Engineer: Which surface of the target does the binder cover?

Analyst: A patch of helix, strand and loop on an ADF-H domain-containing protein from Trichoplax. All structures and binding effects here are predicted, not measured.

Engineer: The target is MTSGVTLGENVLSTYDDCQLRHKYKFILFKLNDNKTQIVVEDAVTEGSYEDLLARLPEDDGRFAVYDFQYFTADGGERNKLVLIAWVPDTAKIKVKMVYASSKENLKKELNGIHLHVQATDKDELDKDDILSKLSAGGSK

The starting nanobody, numbered sequentially like the target, is QVQLVESGGGLVQPGGRLRLSCAASGFTFARSDLQWYRQSPGTERELVAAIMAANGKTDYGDSVKGRFTISRDNAKTTVYLEMNSLKPEDTATYYCSAIVGITAYWGRGTQVTVSS

Is A53F with A54V, in the binder's CDR2, expected to bind worse than this start?

Analyst: No, it is predicted to bind far better, and becomes the current lead. The start has no reliable pose, whereas F53 and V54 both rest against target loop residue D89. Their extra bulk may help seat CDR2, though neither can be credited alone.

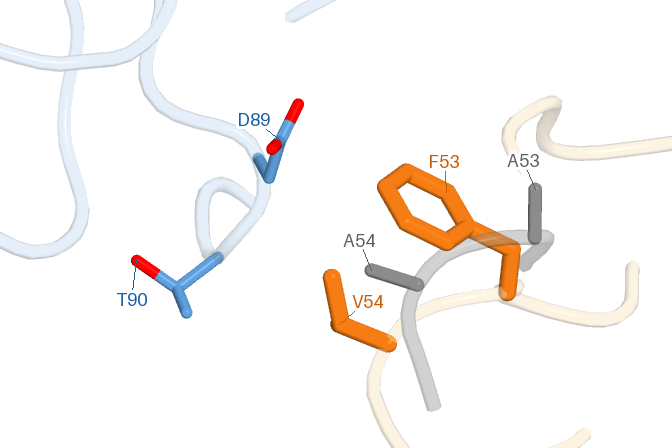
A53F and A54V near target D89 and T90, with old side chains gray, new ones orange and target residues blue. Only one of the repeated predictions is pictured each time, with dashes for its possible hydrogen bonds; the description keeps to bonds found in a majority of the models.

Engineer: Would D33E in CDR1 raise or lower predicted binding, relative to the current lead?

Analyst: Lower it sharply. D33 lies against target helix residue I93 and forms a salt bridge with K96, while the mutant has no dependable pose. Glutamate keeps the charge, so its extra length is the likely problem.

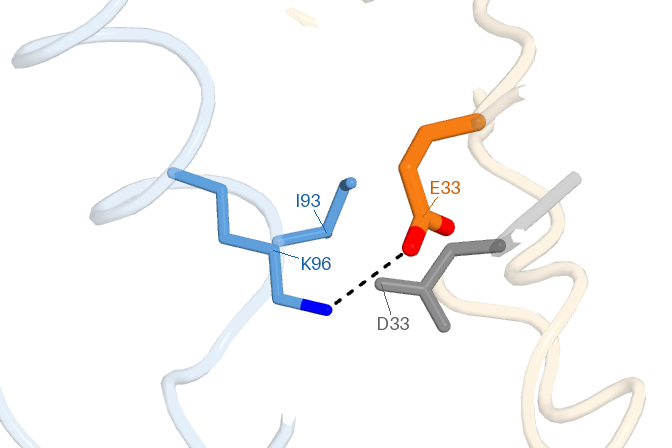
D33E with target I93 and K96.

Engineer: True or false: V54I with N55G in CDR2 would boost computed affinity.

Analyst: False; predicted affinity falls. I54 meets target D89 as valine did, and position 55 makes no lasting contact either way. Binder Q35 gains target M97 while binder M52 loses T90, which doesn't clearly explain the drop.

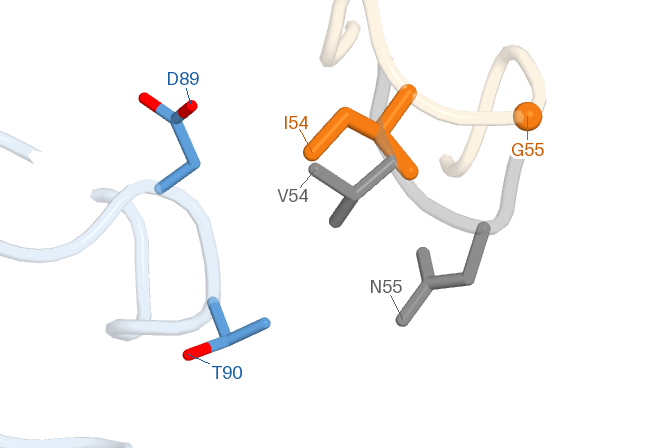
V54I and N55G near target D89 and T90.

Engineer: Would G101K in CDR3 be expected to bind less well?

Analyst: No, it is predicted to bind better, and joins the current lead. Glycine only grazes target T120. Lysine lies along Q118 and forms a salt bridge with E124, so reach and positive charge probably both help. Binder I102 also gains a backbone hydrogen bond to target K103.

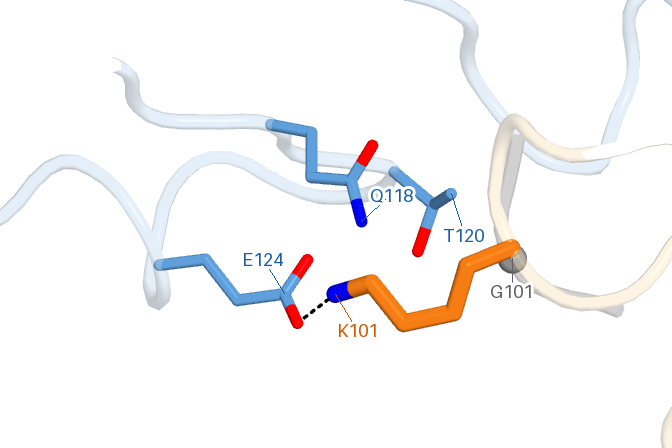
G101K with target Q118, T120 and E124.

Engineer: Could S97W with I102G, both in CDR3, weaken the modelled interaction?

Analyst: Yes, it likely weakens it greatly, and no credible pose remains. In the current lead, S97 just brushes target M97, and I102 nestles against A85, W86, V87, A100 and Q118. Glycine could leave that largely nonpolar patch uncovered, or tryptophan could crowd its surroundings.

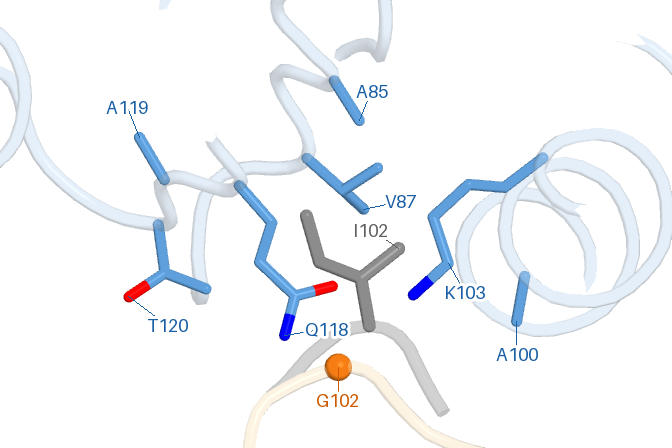
I102G, laid onto the earlier design's pose, with target A85, V87, A100 and Q118.

Engineer: Does F53K with I102M raise, lower or preserve computed binding?

Analyst: It is predicted to lower it, although K53 adds a salt bridge to target D89. M102 trades contact with W86 and A100 for A119, and binder K101 loses its E124 bridge while gaining a backbone hydrogen bond to Q118. Flexible methionine may fit less snugly, but either mutation could be responsible.

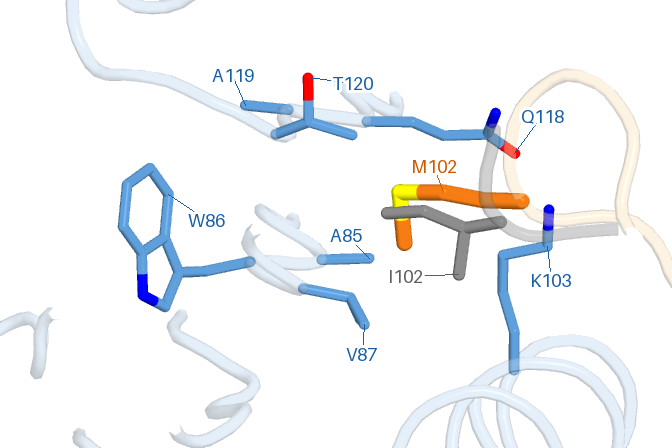
I102M with target A85, W86, V87, Q118 and A119.

Engineer: Should we expect I102S with T103S to bind worse?

Analyst: Yes, far worse in the predictions. Binder S103 keeps threonine's hydrogen bond to target K103, but S102 only skims the patch isoleucine covered, and the K101 bridge to target E124 disappears. Lost nonpolar packing is the likelier cause.

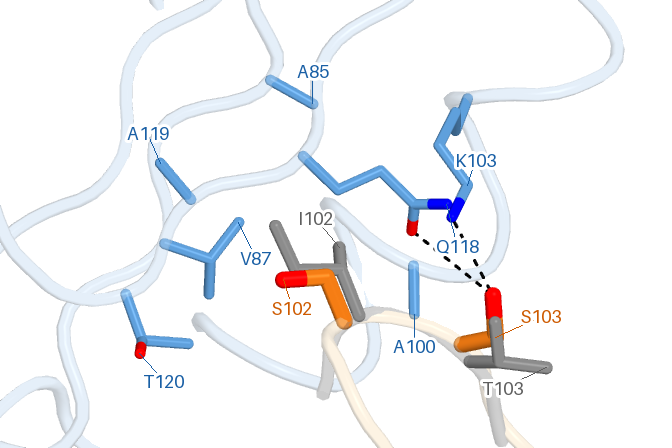
I102S and T103S with target V87, A100, K103 and Q118.

Engineer: Would M52L in CDR2 be expected to raise or lower binding?

Analyst: Neither; it would likely leave predicted binding about the same, so methionine stays. Both side chains lean on target I93, apparently offering similar nonpolar contact.

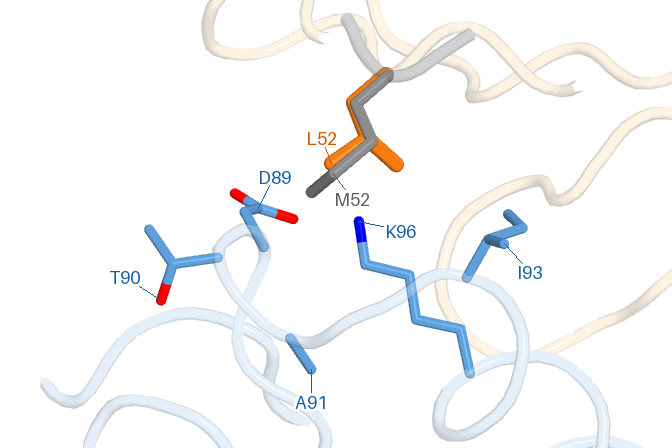
M52L with target I93 and the neighboring D89, T90 and A91.

Engineer: True or false: M52R with V100E in CDR3 would boost modelled affinity.

Analyst: True, predicted affinity rises, and both are carried forward. R52 keeps the contact with target I93 and adds hydrogen bonds to the backbone of D89 and A91, despite a like charge nearby in K96. Binder I102 gains a backbone hydrogen bond to target Q118. Position 100 has no stable contact before or after, which suggests arginine contributes more, without proving it.

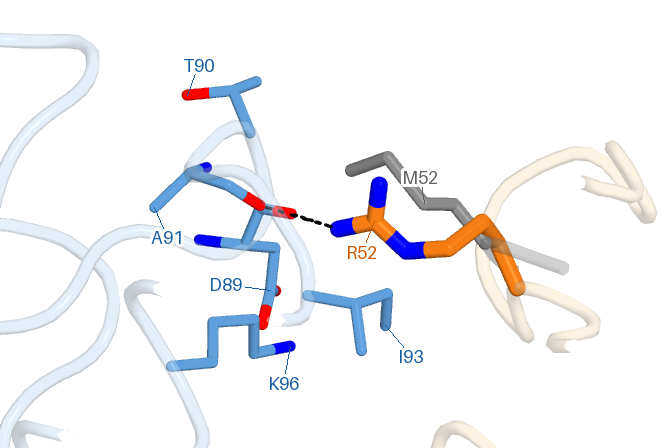
M52R with target D89, A91, I93 and K96.

Engineer: Would D33A be expected to bind less well than the current lead?

Analyst: Yes, much less well, by prediction. Alanine loses the salt bridge to target K96 and hardly reaches I93. Binder R52 also slips off I93, and a new bridge from binder R31 to target D121 apparently cannot compensate. Since glutamate also fares badly, aspartate's charge and length both seem to matter.

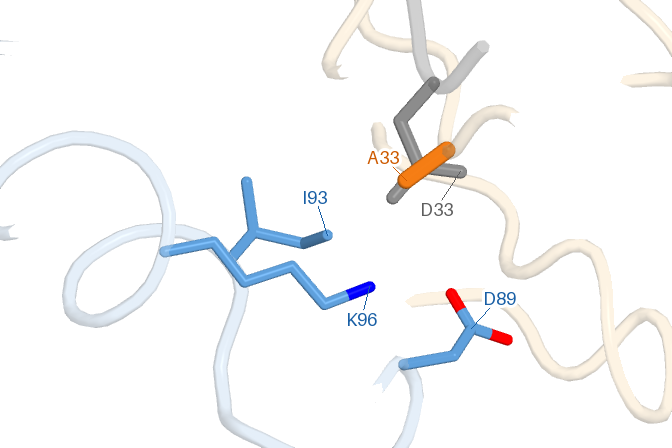
D33A with target D89, I93 and K96.

Engineer: Could D33Q with F53L weaken the predicted interaction?

Analyst: Yes, it likely weakens it severely. Q33 touches target I93 and hydrogen-bonds to its backbone, but cannot form the K96 salt bridge. L53 lets go of target D89, and binder Q35 and A50 leave I93. The other changes at 33 make glutamine a suspect, though leucine may contribute.

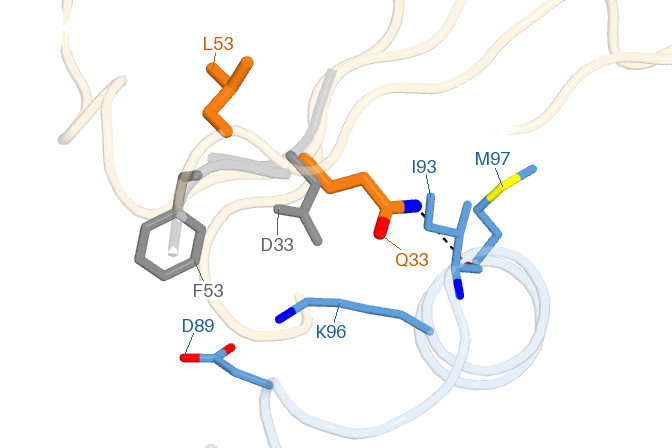
D33Q and F53L with target D89, I93 and K96.

Engineer: Is I102V with T103N expected to raise, lower or preserve binding?

Analyst: It raises predicted binding, and becomes the current lead. V102 keeps isoleucine's backbone hydrogen bonds and all its packing partners except target W86. Binder N103 still hydrogen-bonds to target K103 and adds Q118. That extra bond may explain the gain, although the mutations aren't separated.

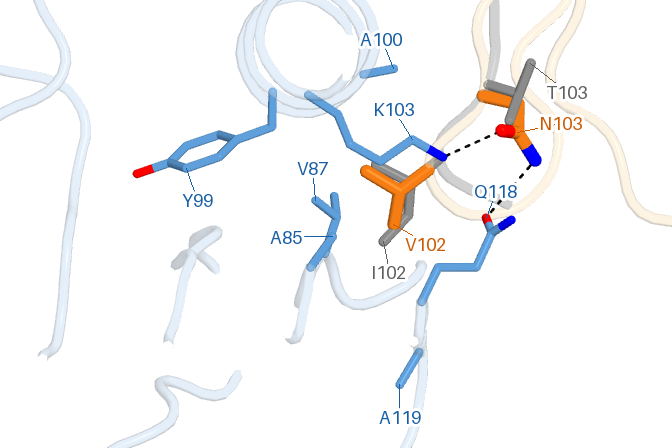
I102V and T103N with target A85, V87, A100, K103 and Q118.

Engineer: Is R52Y with N103Y predicted to bind worse?

Analyst: Yes, it is expected to bind far worse. Y52 sits against target K92 and I93 and bonds to the I93 backbone, but gives up arginine's bonds to D89 and A91. Y103 loses asparagine's hydrogen bonds, and binder V102 leaves target A85 and A100. The rings may be too bulky for these polar contacts.

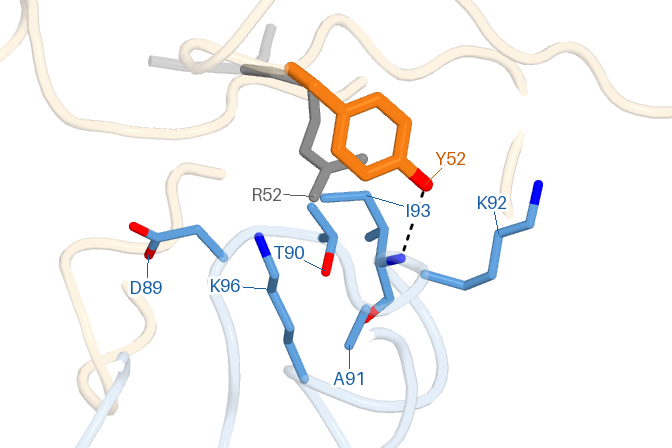
R52Y with target D89, A91, K92 and I93.

Engineer: Would R31I in CDR1, together with R52I, raise or lower predicted binding?

Analyst: Lower it greatly, most likely. Neither residue at 31 holds the target consistently. I52 loses arginine's hydrogen bonds and its contact with target I93, while binder F53 leaves D89. That points toward position 52, where a short, branched side chain may lack reach.

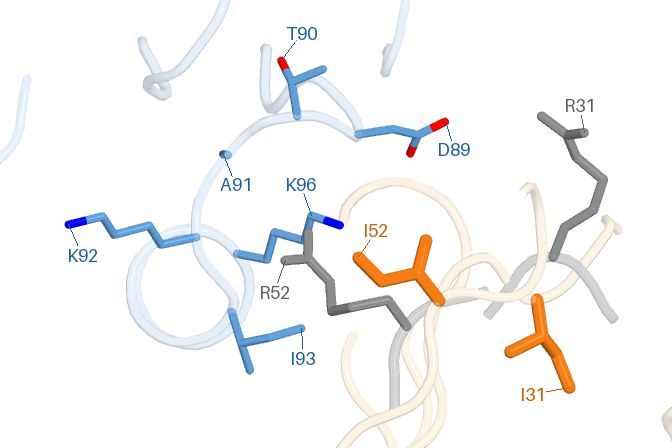
R31I and R52I near target D89, A91 and I93.

Engineer: True or false: R52I with V102S would boost computed affinity.

Analyst: False; predicted affinity drops steeply. I52 makes only glancing contact with target D89 and K96. S102 keeps a backbone hydrogen bond to target K103 and touches Q118, but abandons A85, V87 and A100. Both losses plausibly count.

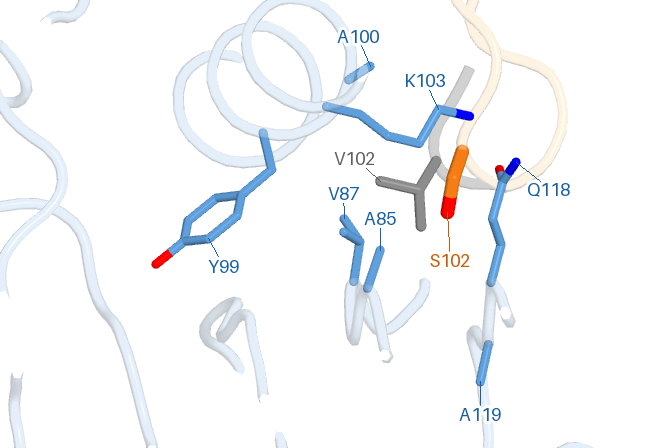
V102S with target A85, V87, A100, K103 and Q118.

Engineer: Would S97Y with V102I be predicted to bind less well?

Analyst: Yes, it is expected to bind far less well. I102 reproduces valine's contacts. Y97 presses on target M97, which serine scarcely touches, while binder A104 and W106 lose their hold there. Isoleucine served in earlier leads, so crowding by tyrosine seems likelier, consistent with the tryptophan mutant.

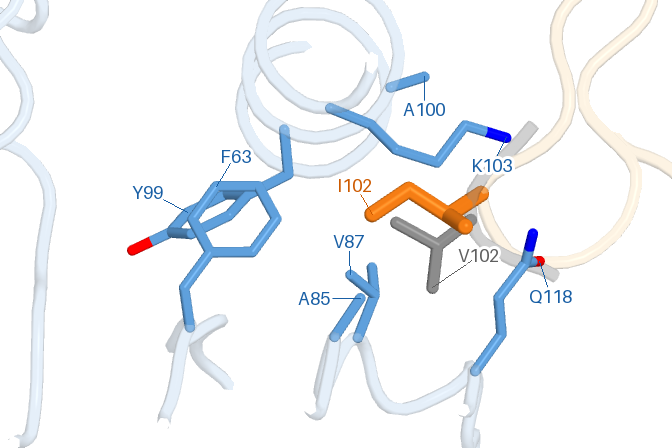
V102I with target A85, V87, A100, K103 and Q118.

Engineer: Which design is best overall?

Analyst: The one carrying M52R, A53F, A54V, V100E, G101K, I102V and T103N. It has a confident modelled interface and is predicted to bind far better than the start.

Its sequence is QVQLVESGGGLVQPGGRLRLSCAASGFTFARSDLQWYRQSPGTERELVAAIRFVNGKTDYGDSVKGRFTISRDNAKTTVYLEMNSLKPEDTATYYCSAIEKVNAYWGRGTQVTVSS

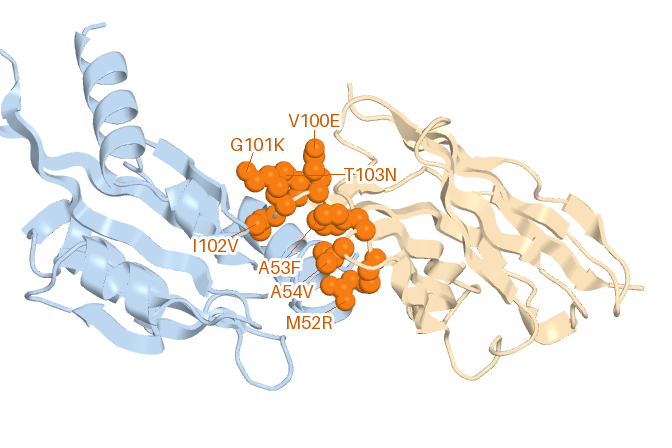
The whole final complex, with the target pale blue, the binder pale orange and side chains that differ from the start as orange spheres.

Engineer: So what does this target want from a binder?

Analyst: The predictions favor aspartate at binder 33, paired with target K96, and lysine at 101, reaching target E124. They favor arginine at 52 for the target's loop backbone, with nonpolar F53 and V54 against D89. Position 102 suits valine or isoleucine over target A85, V87 and A100, and 103 suits asparagine, bonding to target K103 and Q118. Binder Q35 and A50 cover target I93, while Y37, I99, A104 and W106 surround M97.

The clearest thing to avoid is replacing D33, even with glutamate. On the weaker evidence of paired mutations, the predictions also disfavor large rings at 97 or 103, glycine, serine or methionine at 102, and isoleucine or tyrosine at 52.